Swapping side chains on a minibinder for a BppU N-terminal domain-containing protein

The target sequence: MATVYNFSATQGSQLSVRLNVKDASGDAIDLSGYGARGVVKYRYSSDNYLVDLDPTIVSGTTGSAYQSGLIDVYLSGSTTAGMPIGDFVYDIEKYPSGASNIEGAVDKILAGSFLVYPQVTT

The starting binder, 66 residues long: DSEEEMEILIERFLKATDAEVTKKYIDPDGDIVVEFKSKDENGNDIDTRLYVDKKGNKIIYISFRQ

This is the structural model for those sequences.
Amino acid sequence: MATVYNFSATQGSQLSVRLNVKDASGDAIDLSGYGARGVVKYRYSSDNYLVDLDPTIVSGTTGSAYQSGLIDVYLSGSTTAGMPIGDFVYDIEKYPSGASNIEGAVDKILAGSFLVYPQVTT
Amino acid sequence: DSEEEMEILIERFLKATDAEVTKKYIDPDGDIVVEFKSKDENGNDIDTRLYVDKKGNKIIYISFRQ
Repeated sequence: MATVYNFSATQGSQLSVRLNVKDASGDAIDLSGYGARGVVKYRYSSDNYLVDLDPTIVSGTTGSAYQSGLIDVYLSGSTTAGMPIGDFVYDIEKYPSGASNIEGAVDKILAGSFLVYPQVTT
Repeated sequence: DSEEEMEILIERFLKATDAEVTKKYIDPDGDIVVEFKSKDENGNDIDTRLYVDKKGNKIIYISFRQ
């Protein structure tokens, strides 16, 4: 069951997110051997996505790089400027990167609403 | 004009997250920093630190348990 978190973005402004994902004991989860994926959609039932969140698992420069539990999402100002105003839905998932059949192996990490507000500054 | 615009952006963000603010300050670079705690609808604890600059650019750090 994914944690529910609601984001907002202003058209034309950057959105930079770092997730620090922990296990039930409070230790950073081990993301070795995983990829992350996520999109924003108009509705849960939509066939097409509005924006690819393209989450990135953060790797360190030494040792246990994928054991930090960190996932980054970045939307540039040009990306947010191109988004319609509205109340959308999103999720972020991890999946085993080496699996040939990943259906059923995907874990939802975070899900919720994604609100887009208009830009008022010219 | 910039403080009012930043307050509006923060209010929009907090409304989207349904969060309880635990700390709010302006850092040396002039960014608004907000720390808050929330629970999702399943009772999961979430800790957030939000940075917002004068242009509305956001940096969000989110900690939670699976």

The site lay along the target's N-terminal strands. In the starting model, the binder's fourth strand paired with the target's backbone from Gln14 to Lys22, while its helix, other strands and a loop approached target residues including Val4, Tyr5 and Tyr117. All structures and effects here came from computer prediction, and none was confirmed by experiment. Each variant was compared with the working design, the best one up to that point, and swaps always name binder residues.

The first variant, Phe36→Val, left the modelled interface about the same. On the binder's second strand, phenylalanine had only grazed the target's Tyr5, and valine made no lasting contact, so there was probably little to lose. The starting design was kept.

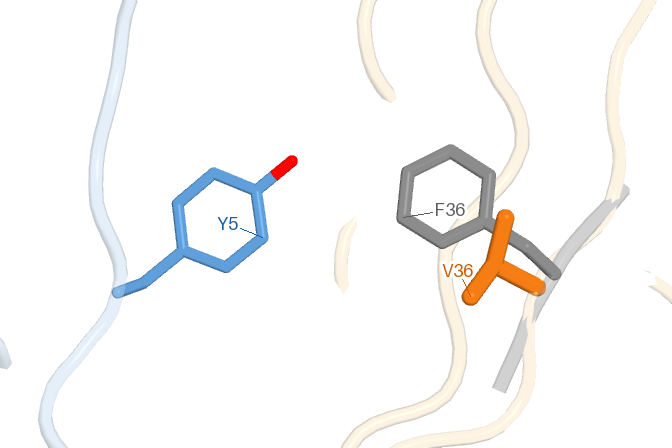
Phe36→Val beside the target's Tyr5, with the old side chain gray, the new one orange and the target blue. These views use one predicted model apiece and draw its polar contacts as dashes; the description keeps to bonds found in a majority of the models.

Asn42→Ser had a strongly negative predicted effect. This loop asparagine had merely brushed the target's Met1, Ala2 and Val4, yet with serine the binder could not be placed reliably. Such faint contacts did not explain the loss, though asparagine may have helped shape the loop.

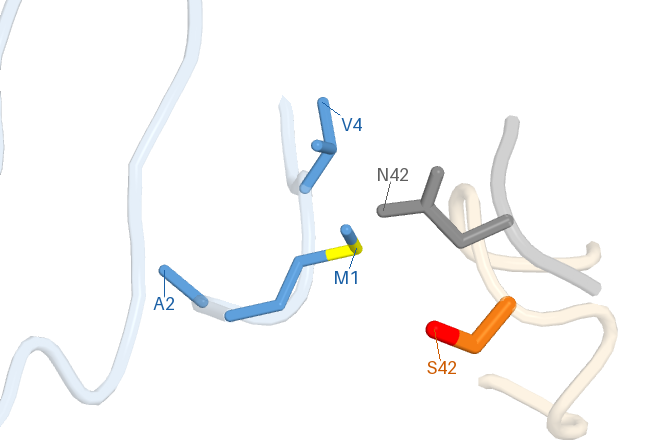
Asn42→Ser overlaid on the earlier pose, near the target's Met1, Ala2 and Val4.

With Lys55→Thr, the modelled interface deteriorated sharply. The backbone of this loop lysine had hydrogen-bonded to the target's Ser13, whereas threonine had no consistent contact. The binder shifted, and its Arg12 left the target's Tyr117. A branched side chain may have suited the turn poorly.

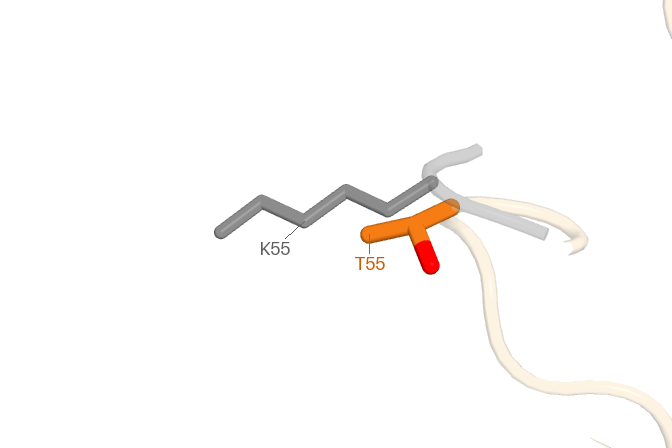
Lys55→Thr, with the old binder overlaid on the new pose.

Glu41→Gln was expected to help, and it became the working design. The loop glutamate had rested against the target's Val4. Glutamine touched the target's Met1 and hydrogen-bonded to the backbone of Ala2 and Val4. Unlike a carboxylate, an amide can donate hydrogen bonds, which plausibly suited this exposed backbone. The binder's Glu5 also gained a bond to the target's Thr121.

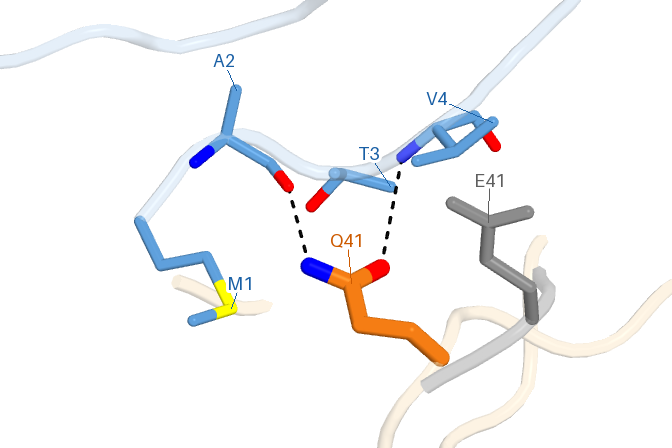
Glu41→Gln beside the target's Met1, Ala2, Thr3 and Val4.

The predicted effect of Glu5→Ala was severely negative. From the helix, glutamate had leaned on the target's Val120 and bonded to Thr121. Alanine lacks both the reach and the polar tip, and the model found no convincing placement for the binder.

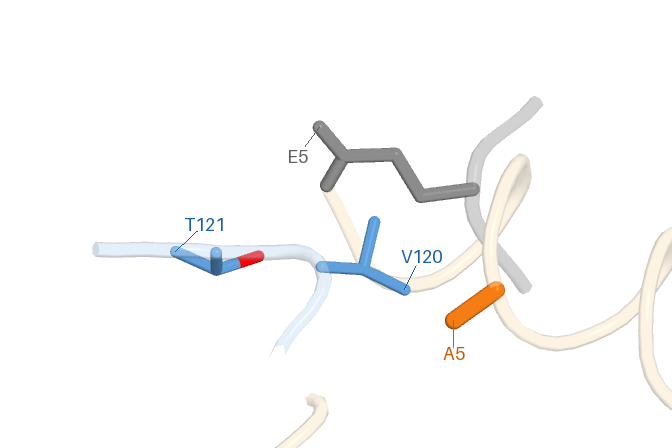
Glu5→Ala overlaid on the earlier pose, near the target's Val120 and Thr121.

Ser38→Ile made no appreciable difference to the prediction and was not kept. On the second strand, isoleucine packed against the target's Tyr5, which serine had hardly reached. Meanwhile the binder's Glu5 lost its bond to the target's Thr121, suggesting that this bond alone did not explain the preceding result.

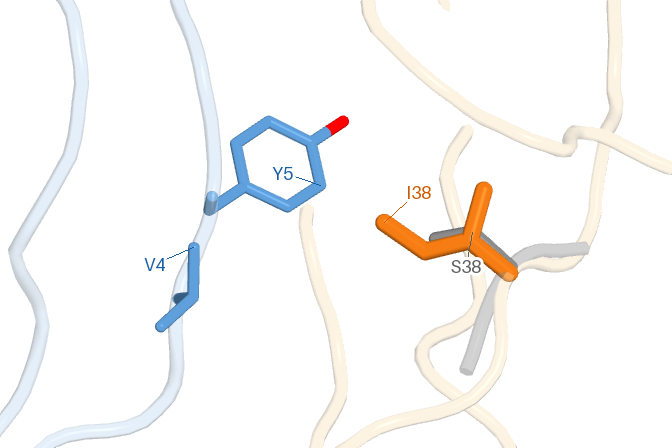
Ser38→Ile beside the target's Val4 and Tyr5.

Together, Ile60→Glu, Ile62→Tyr and Phe64→Thr were expected to hurt badly, and no dependable pose emerged. The original side chains formed one face of the fourth strand, covering a hydrophobic patch that included the target's Phe7, Leu15, Leu19 and Val21. Adding charge and hydroxyl groups probably spoiled that fit, although no single swap could be blamed.

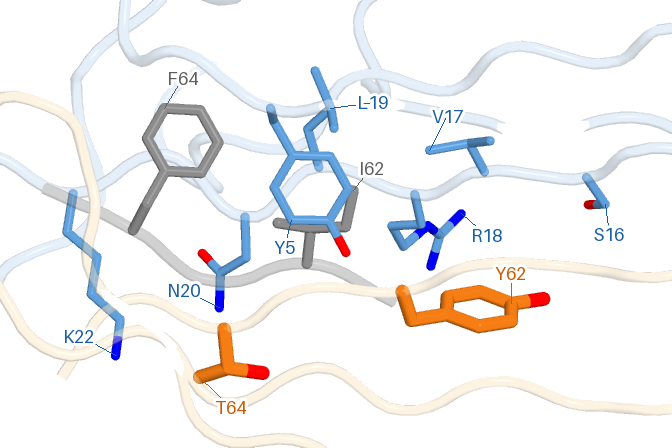
Ile62→Tyr and Phe64→Thr overlaid on the earlier pose, near the target's Tyr5, Val17, Leu19 and Asn20.

The modelled interface deteriorated with Phe13→Gln, Thr48→Ile and Tyr61→Arg. On the helix, glutamine bonded to the target's Tyr5 but lacked phenylalanine's contact with Phe7. On the third strand, isoleucine replaced threonine's hydrogen bond to that tyrosine with packing. Arginine lay against the target's Arg18, as tyrosine had, perhaps bringing like charges too close. Their separate effects were unresolved.

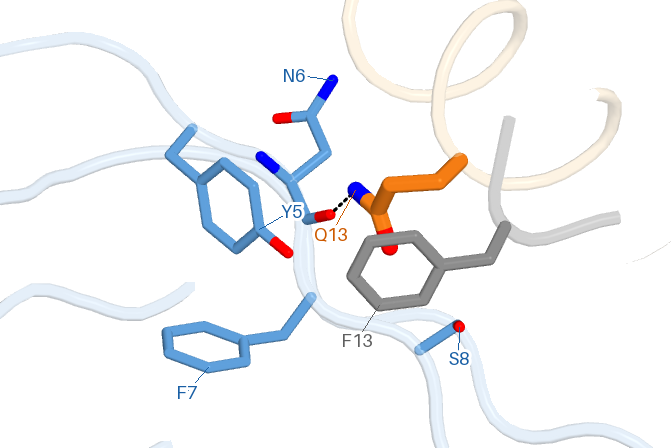
Phe13→Gln beside the target's Tyr5, Asn6, Phe7 and Ser8.

Arg12→Lys, Lys55→Gln and Gln66→Phe also had a negative predicted effect. Lysine scarcely reached the target's Tyr117, where arginine had packed, while glutamine preserved the backbone bond to the target's Ser13. The terminal phenylalanine gained packing on the target's Lys94, Asp107 and Ile109 but gave up a hydrogen bond to Ile109's backbone. The wider contact evidently did not offset the losses.

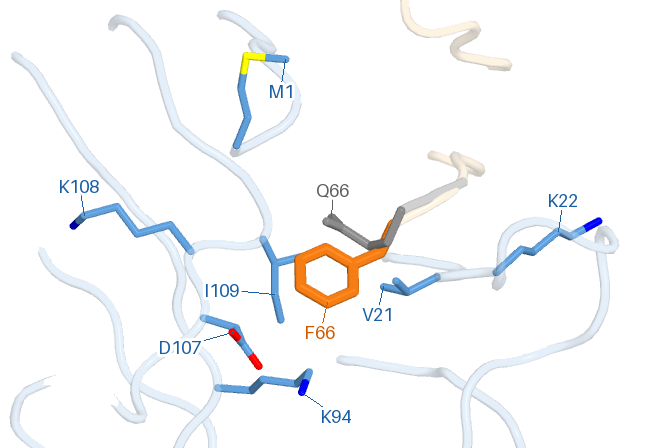
Gln66→Phe among the target's Val21, Lys94, Asp107 and Ile109.

Gly56→Asn, Ile59→Leu and Tyr61→Glu, all on the fourth strand, made the modelled interface deteriorate steeply. Asparagine lost glycine's faint contacts, leucine reached the target's Tyr5, Phe7 and Val17, and glutamate added a bond to the target's Asn20. However, the binder's Arg12 and Phe13 lost their packing on the target's Tyr117 and Tyr5, respectively. Removing a flexible glycine may have contributed.

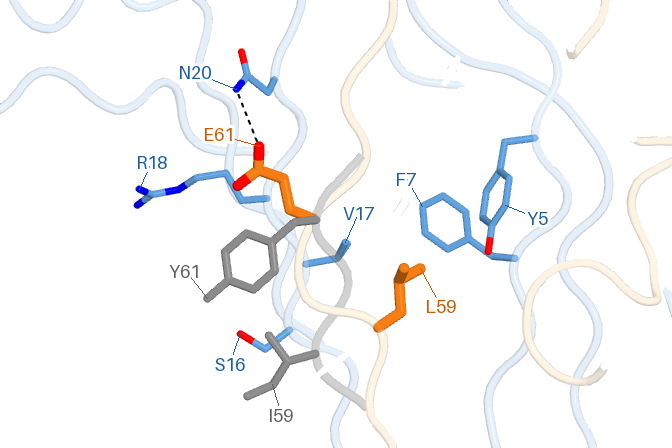
Ile59→Leu and Tyr61→Glu near the target's Tyr5, Phe7, Val17, Arg18 and Asn20.

For Leu9→Val, Ala16→Leu and Ile62→Ser, the predicted effect was heavily negative, and the binder's position became uncertain. On the helix, leucine had touched the target's Val120 and alanine's backbone had bonded to Asn6. The isoleucine had packed against the target's Tyr5, Phe7 and Leu19, which small, polar serine would cover poorly, but the helix swaps could also have been responsible.

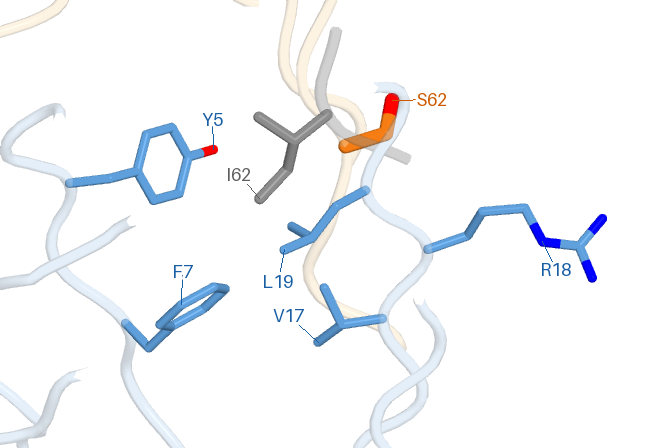
Ile62→Ser overlaid on the earlier pose, near the target's Tyr5, Phe7 and Leu19.

The modelled interface improved with Lys58→Ala, Ile59→Thr and Arg65→Ile, and all three entered the working design. Alanine lost lysine's packing on the target's Leu15 but kept the strand pairing. Threonine settled against the target's Ser16, which isoleucine had only skimmed, and the new Ile65 gave up arginine's bond to the target's Ala24. The binder's Leu9 and Arg12 reached the target's Thr10, so the gain may have come partly from a resettled helix.

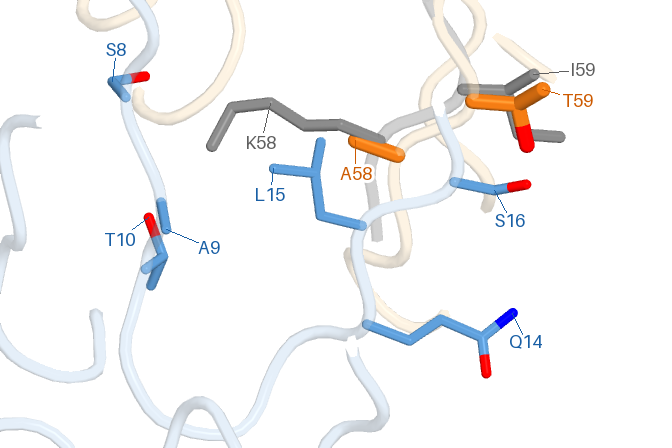
Lys58→Ala and Ile59→Thr near the target's Ser8, Thr10, Leu15 and Ser16.

Phe13→Gln, Ala58→Arg and Ile60→Phe had a positive predicted effect and were carried forward together. Where Phe13 had packed on the target's Ser8 and Leu15, glutamine bonded to Ser8 and the backbone of Asn6. Arginine reached beyond alanine to bond with the target's Thr10 and the backbone of Ser8. Phe60 kept isoleucine's packing on the target's Phe7 and Leu15 and added Val17. The set seemed to match polar groups to the strand edge and a ring to the hydrophobic patch. Since Gln13 had also appeared in a losing variant, its value may have depended on its neighbors.

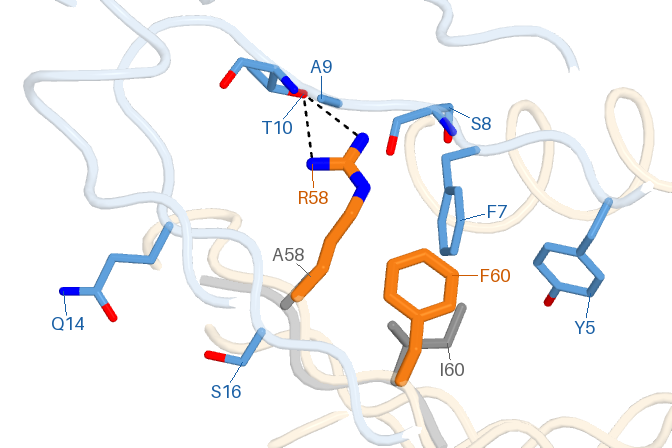
Ala58→Arg and Ile60→Phe near the target's Phe7, Ser8, Ala9 and Thr10.

Arg58→Lys was predicted to be roughly neutral, so arginine stayed. Lysine lost the contacts with the target's Ala9 and Thr10, but kept the bond to Ser8's backbone and added one to its side chain. Either long hydrogen-bond donor appeared adequate.

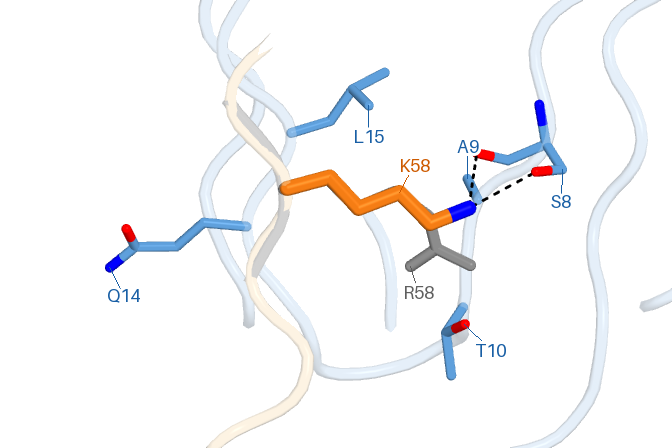
Arg58→Lys beside the target's Ser8, Ala9 and Thr10.

Phe60→Tyr was expected to hurt greatly. The ring retained its packing, and the added hydroxyl bonded to the target's Ser8, including its backbone. The binder's Gln13 and Arg58 both lost their bonds to that backbone, suggesting that the hydroxyl had displaced better-placed partners.

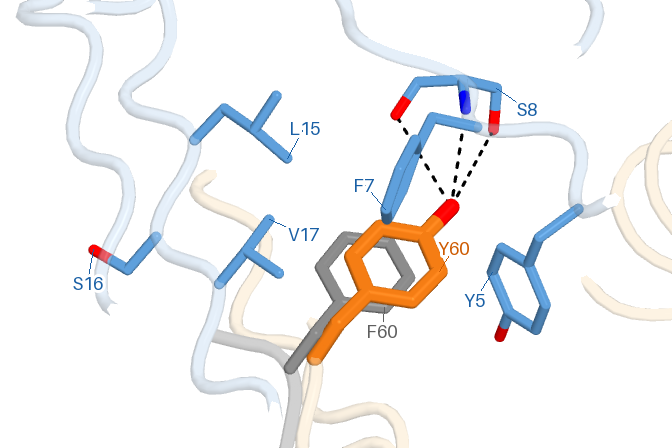
Phe60→Tyr among the target's Phe7, Ser8, Leu15 and Val17.

Under Phe64→Gln, the modelled interface deteriorated. Glutamine kept the strand pairing, touched the target's Leu19 and bonded to Thr3, but lost the ring's packing on Val21, Ile109 and Leu110. A hydrogen bond was apparently a poor trade for covering those hydrophobic side chains.

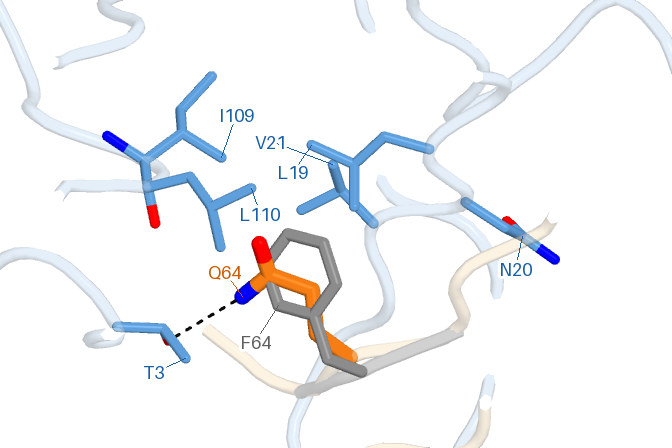
Phe64→Gln near the target's Thr3, Leu19, Val21, Ile109 and Leu110.

The best design overall carried Phe13→Gln, Glu41→Gln, Lys58→Arg, Ile59→Thr, Ile60→Phe and Arg65→Ile. Its predicted interface was confident and far better than the starting one.

The final sequence: DSEEEMEILIERQLKATDAEVTKKYIDPDGDIVVEFKSKDQNGNDIDTRLYVDKKGNRTFYISFIQ

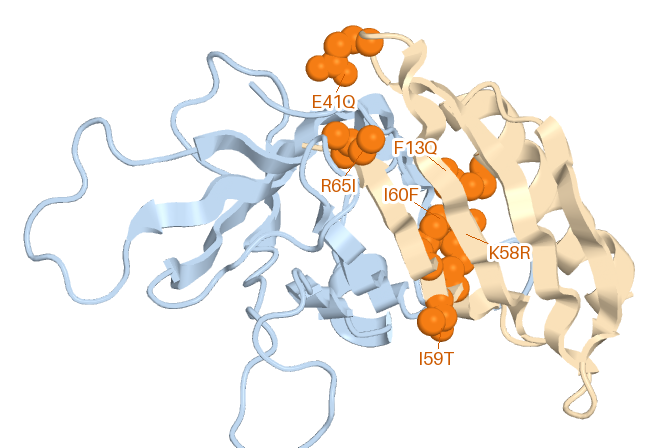
The final complex, with the target pale blue, the binder pale orange and side chains that differ from the start as orange spheres.

For this target, the predictions favored a binder strand paired along Gln14 to Lys22, with hydrophobic side chains at binder positions 60, 62 and 64. Phenylalanine, isoleucine and phenylalanine covered the target's patch from Phe7 and Leu15 to Leu110. Around that core, they favored hydrogen-bond donors facing the target's exposed backbone: glutamine at binder position 41 for Ala2 and Val4, and arginine or lysine at 58, alongside glutamine at 13, for Ser8.

The predictions argued against polar groups in the hydrophobic row, even a hydroxyl that formed new bonds. They also favored keeping the binder's Glu5, Asn42 and Lys55, whose importance was hard to read from their contacts, while positions 36 and 38 tolerated the swaps tried. Extra contacts were no guarantee of a better modelled interface, especially when existing ones were displaced.